A nanobody against ribosomal protein bL21 of Chlamydia trachomatis

Target, large ribosomal subunit protein bL21 from serovar L2: MEPYAVIQTGNKQYQVRKGDVIDVELLDGISEENKEVLFQDVLFTFDGEKASVGAPTVGNAVVKGELVSFVRGEKVVAYKYKKRKNYHKKIGHRQNYLRVKISDLVM

Starting nanobody: QVQLVESGGGSVQAGGSLRLSCAASGSVSSIGRYGWFRQAPGKEREGVAALVTKTGEPYYADSVKGRFTVSLDNAKNTVYLQMNSLKPEDTALYYCAAARFVLLGSLDPKDFGYWGQGTQVTVSA

The target site combined hydrophobic residues, including L27, I30, V37, L38 and L98, with acidic neighbors such as D28 and E36. Binder V102 and L104, in CDR3, paired backbone to backbone with target L38 and E36, while binder R100 formed a salt bridge with target D28. CDR1 and CDR2 met at target Q40.

All structures and binding outcomes here were predicted in silico, and none was measured. Numbering is sequential along each chain, not by an antibody scheme. Each variant was made from and compared with the reference, the leading design at that point.

1. L103F/D111V was strongly disfavored by the calculation. Binder L103 had rested against target I30, and binder D111 had hydrogen-bonded to target S31. The variant could not be placed reliably, so added bulk and lost hydrogen bonds were only possible causes.

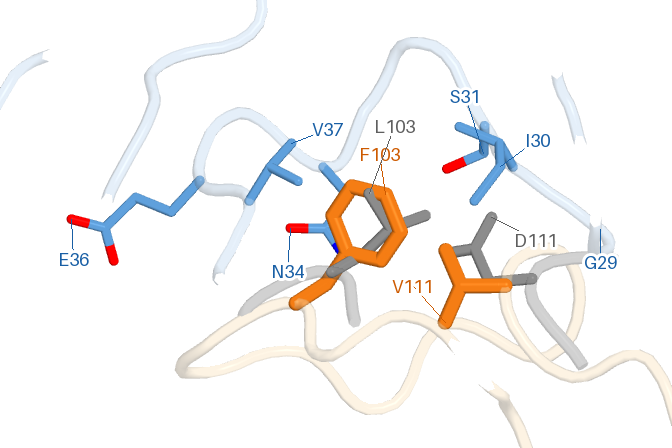
L103F/D111V near target I30, S31 and V37, with old side chains gray, new ones orange and target residues blue. The close-ups each come from a single predicted structure, whose polar contacts are dashed; a bond that most other predictions lack is treated as absent in the text.

2. L103R/L104I/S106Y greatly reduced predicted binding, leaving no dependable complex. Binder L104 had lain against target E36 and L38, while binder S106 had no stable partner. Putting a charge at position 103, beside the hydrophobic target I30, may have been costly, but that change was not isolated.

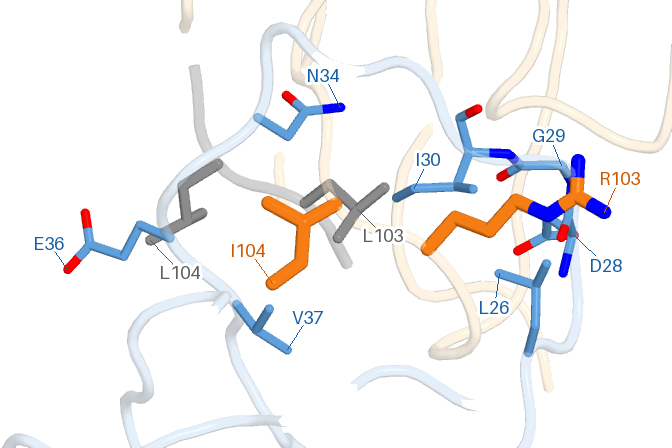
L103R/L104I on the reference pose, near target I30, E36 and V37.

3. K110D/D111V was expected to be a much weaker binder. Both original residues had contacted target S31, and no clear arrangement replaced theirs. Exchanging lysine for aspartate plausibly brought repulsion from a target loop that already carried D28 and E33.

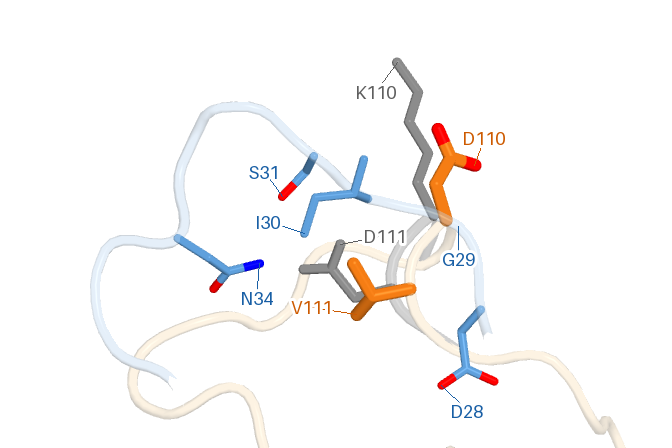
K110D/D111V on the reference pose, near target D28, I30 and S31.

4. F101L/K110D underperformed badly in silico, and its position was uncertain. Binder F101 had touched target V24, L27, V37, F39 and L98. Leucine would cover less of this patch, although the repeated charge reversal could equally have explained the loss.

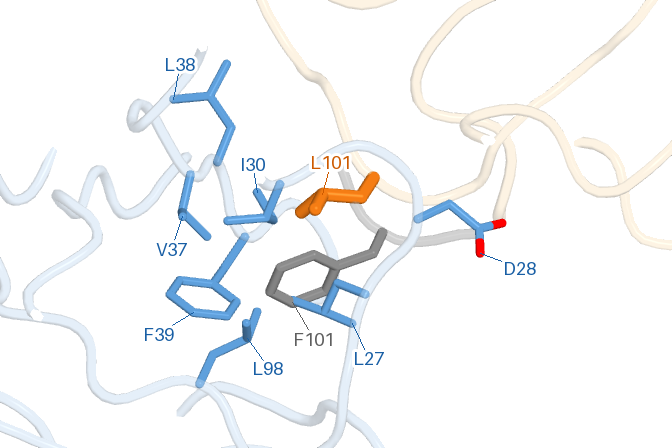
F101L near target L27, V37, F39 and L98.

5. K54H/D108N was expected to reduce affinity sharply and gave no reliable geometry. Binder K54 had hydrogen-bonded to the backbone of target Q40, G59 and A61, which the shorter histidine probably could not reproduce. Any benefit from neutralizing binder D108 near target E33 was insufficient.

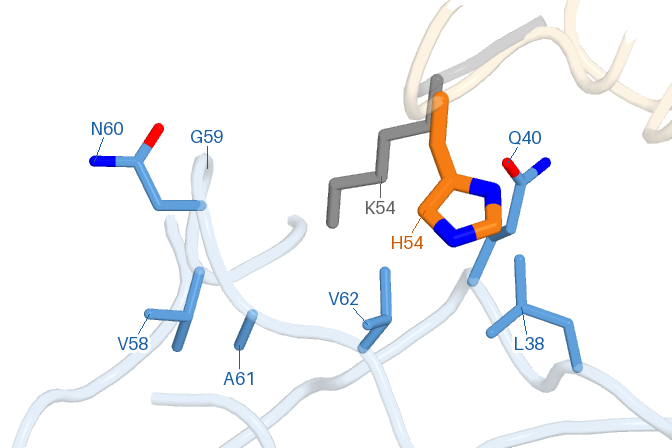
K54H on the reference pose, near target Q40, G59 and A61.

6. F101L/D111V greatly improved predicted binding and replaced the starting design as the reference. Binder L101 retained target L27, V37 and F39, while binder V111 traded hydrogen bonds for packing along target G29, I30 and S31. Binder L104 gained backbone hydrogen bonds to target N34 and K35, and binder S106 bonded to target E33. Each mutation had fared poorly alongside K110D, which cast suspicion on that aspartate.

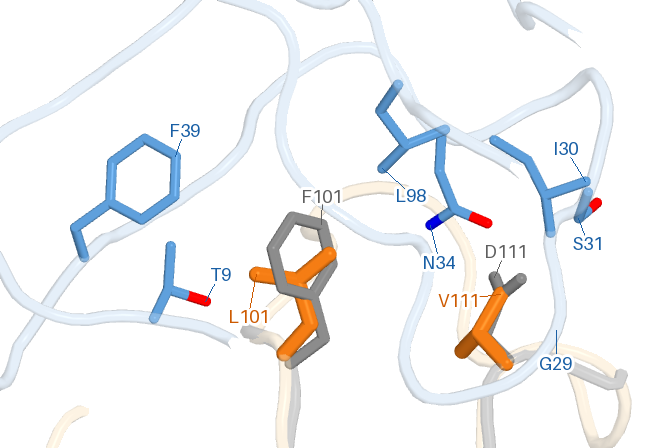
F101L/D111V near target G29, I30, S31 and F39.

7. K54M/D108L/F112K was heavily disfavored by the calculation, with no settled binding mode. Methionine resembles lysine in shape but lacks the ammonium group that donates hydrogen bonds to backbone carbonyls. Binder D108 had also hydrogen-bonded to target S31, and binder F112 had grazed target D28, so several causes were possible.

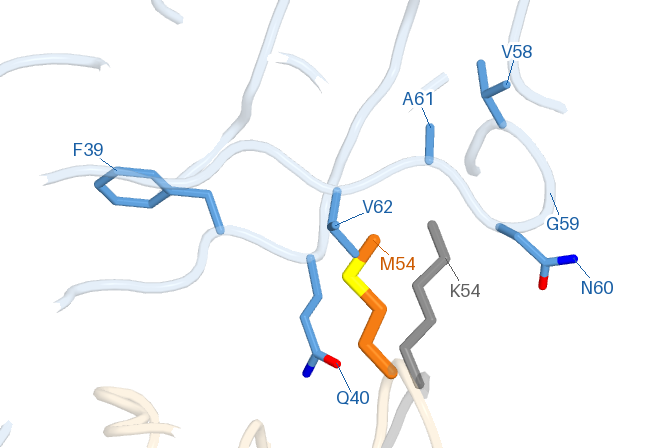
K54M on the reference pose, near target Q40, V58, G59 and A61.

8. K54F/A99G/G113W fell far below the reference in silico and could not be positioned with confidence. Binder A99 and G113 had only brushed target D28. Losing the lysine's hydrogen bonds was a likely cost, though adding one glycine and removing another could also have reshaped CDR3.

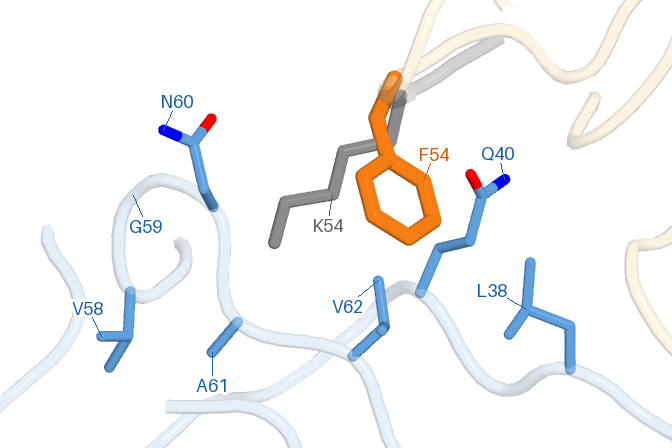
K54F on the reference pose, near target Q40, G59 and N60.

9. With L103F/K110D, predicted binding was greatly reduced. Binder L103 had contacted target I30, N34 and V37, and binder K110 had shared a backbone hydrogen bond with target G29. The new contacts were uncertain, but the result again fitted a penalty for aspartate at 110.

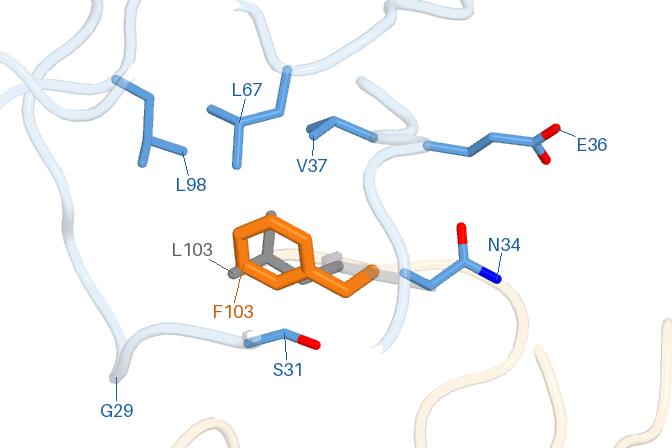
L103F near target N34, V37 and L98.

10. K54M/L104H was expected to be a far weaker binder, and no convincing complex emerged. It again removed the lysine's donor group. It also put a polar ring at binder position 104, whose backbone had bonded to target N34, K35 and E36; either change may have mattered.

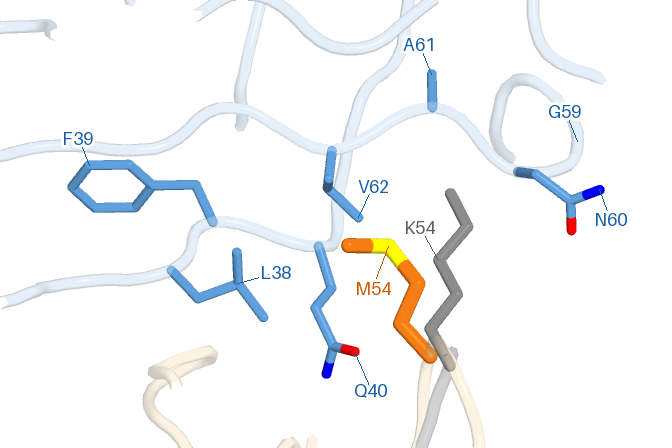
K54M on the reference pose, near target Q40, G59 and A61.

11. The calculation strongly disfavored A99V/L104K/G113A. Lysine might have complemented target E36, against which binder L104 had packed, but no trustworthy structure supported such a pair. Loss of leucine packing or crowding at the base of CDR3 may have been responsible.

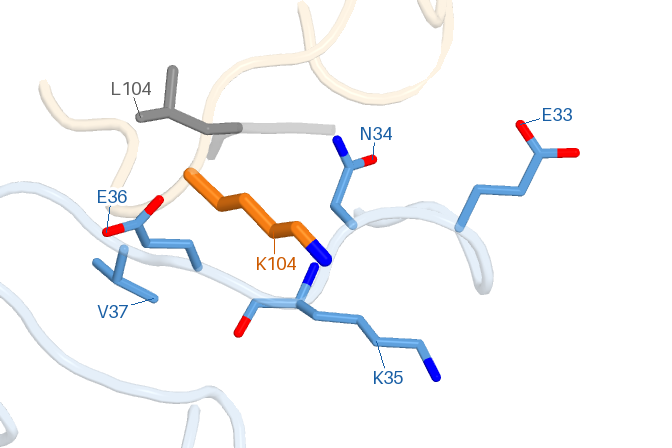
L104K on the reference pose, near target E33, K35 and E36.

12. R33Q/L103F was expected to enhance affinity and became the reference. Binder F103 kept target I30 and V37 and reached target S31 and L98, while binder L101 lost its contacts with target L27 and D28. Binder position 33 had no stable contact before or after, though an indirect effect remained possible. The contrast with variant 1 suggested that a ring at 103 fitted better once the ring at 101 was gone.

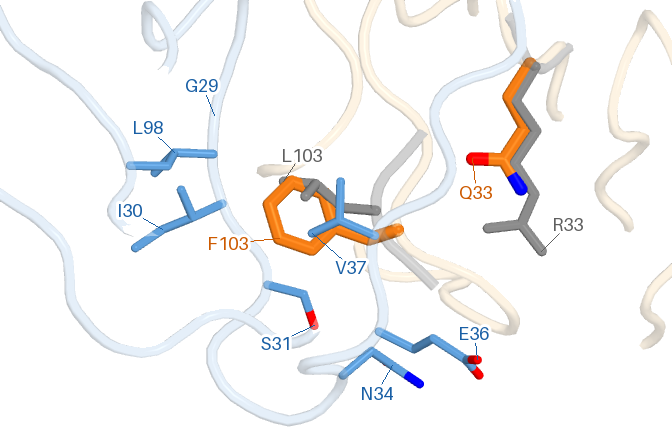
R33Q/L103F, shown with target I30, S31, V37 and L98.

13. F103L/S106Q underperformed by a wide margin in silico, without a well-defined placement. It removed the ring that reached target L98 and enlarged binder S106, which had touched target N34. Because leucine at 103 had served in variant 6, the reversion alone was not a secure explanation.

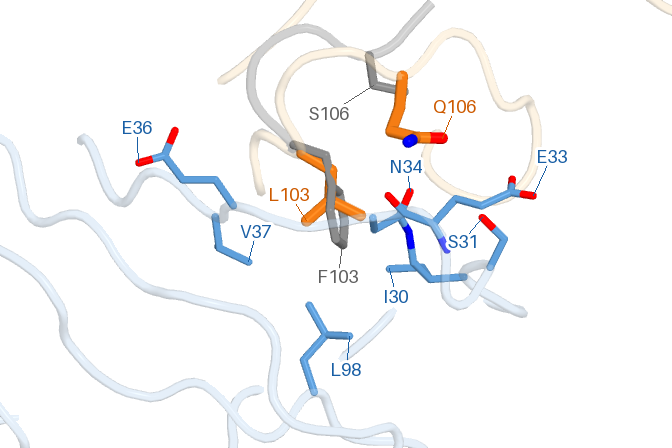
F103L/S106Q near target I30, N34, V37 and L98.

14. Q33Y/L101M/V111D was favored by the calculation and carried forward as the reference. Binder M101 packed against target L27 and L98 instead of V37 and F39, and regained the backbone hydrogen bond to target D28. The restored binder D111 hydrogen-bonded to target S31 and formed a salt bridge with target K35, while binder Y33 had no steady partner. Both the flexible methionine and the charge pair may have helped, but neither was tested alone.

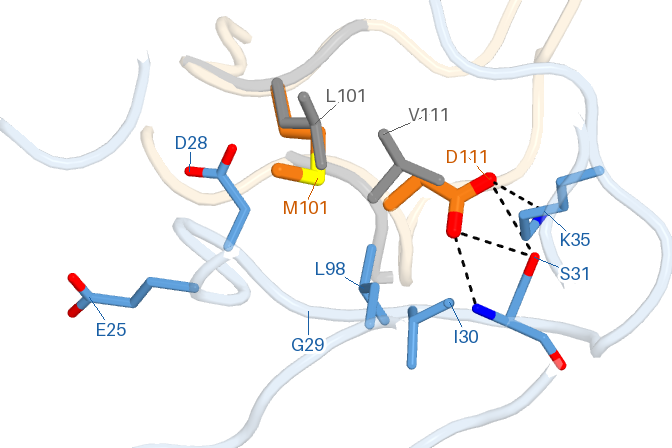
L101M/V111D near target D28, S31, K35 and L98.

15. K54R/L104P/G113L was expected to reduce affinity severely, and its contacts could not be assigned. Proline lacks an amide hydrogen and probably disturbed backbone pairing with target E36. Arginine kept the charge at binder position 54, but its broader tip may have fitted the target backbone poorly.

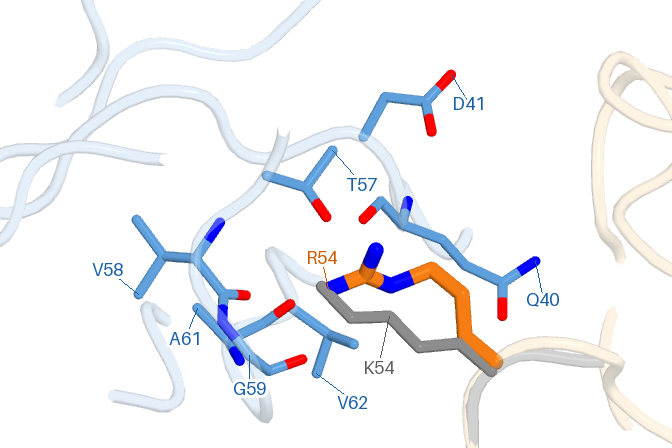
K54R on the reference pose, near target Q40, V58, G59 and A61.

16. For F103V/L104G, predicted binding was steeply reduced and no reliable interface remained. Binder F103 had contacted target I30, K35, V37 and L98, and binder L104 had covered target E36 and L38. Shrinking both presumably sacrificed packing, and glycine may have loosened the paired strand.

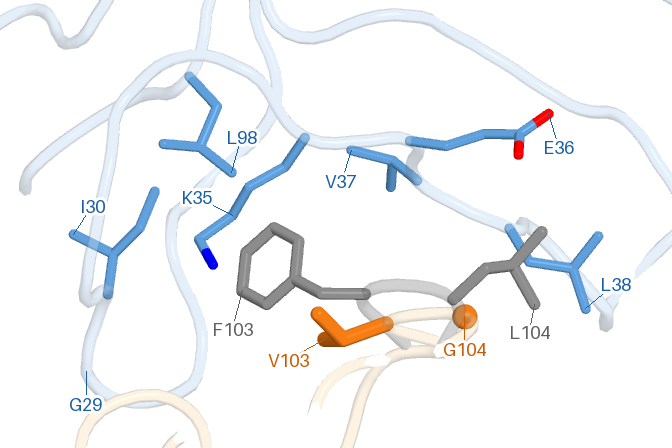
F103V/L104G on the reference pose, near target I30, E36, V37 and L38.

17. L104A/D108L/F112I was expected to be a weaker binder, though the loss was less drastic. Binder A104 preserved the contacts with target E36 and L38, binder L108 touched target S31 and E33, and binder I112 still skimmed target D28. Binder T53 lost its hydrogen bond to target Q40, but new packing appeared elsewhere, so the contacts did not clearly explain the decline.

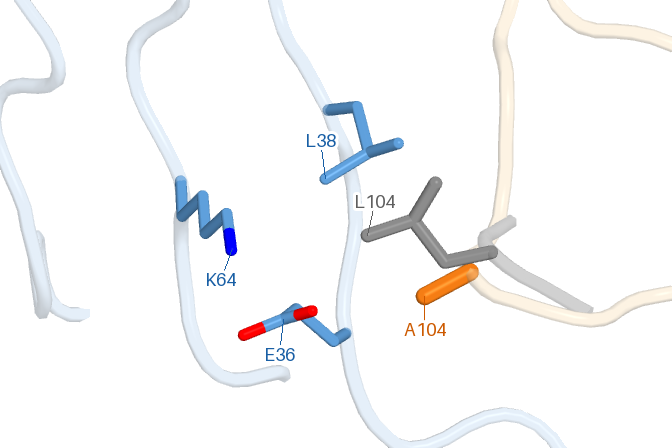
L104A near target E36, L38 and K64.

Variant 14 was the best design overall. It differed from the start by R33Y/F101M/L103F, had a confidently modelled interface and was expected to be a much stronger binder.

Final nanobody: QVQLVESGGGSVQAGGSLRLSCAASGSVSSIGYYGWFRQAPGKEREGVAALVTKTGEPYYADSVKGRFTVSLDNAKNTVYLQMNSLKPEDTALYYCAAARMVFLGSLDPKDFGYWGQGTQVTVSA

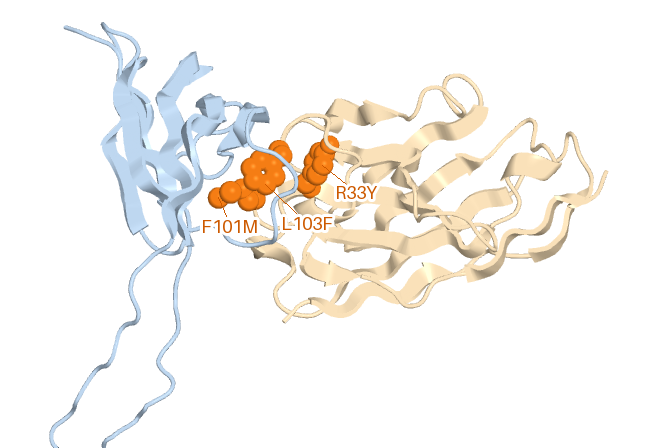
The final complex, with the target pale blue, the binder pale orange and the R33Y/F101M/L103F side chains as orange spheres.

The predictions favored a binder whose V102 and L104 paired with the target strand at L38 and E36, with hydrophobic side chains covering target L27, I30, V37 and L98. The preferred combination was flexible methionine at binder position 101, phenylalanine at 103 and leucine at 104. Polar contacts flanked this core: binder G32, T53 and K54 held target Q40, the lysine also reached the backbone of target V58, G59 and A61, and binder R100 paired with target D28. Aspartate at binder position 111 engaged target S31 and K35, although valine was also accommodated.

Changes to avoid, by the same predictions, were replacing binder K54 or L104, putting aspartate at 110 beside the acidic target loop, and possibly having aromatic rings at both 101 and 103. These cautions were inferred from combined mutations, and several substitutions fared very differently depending on the changes that accompanied them.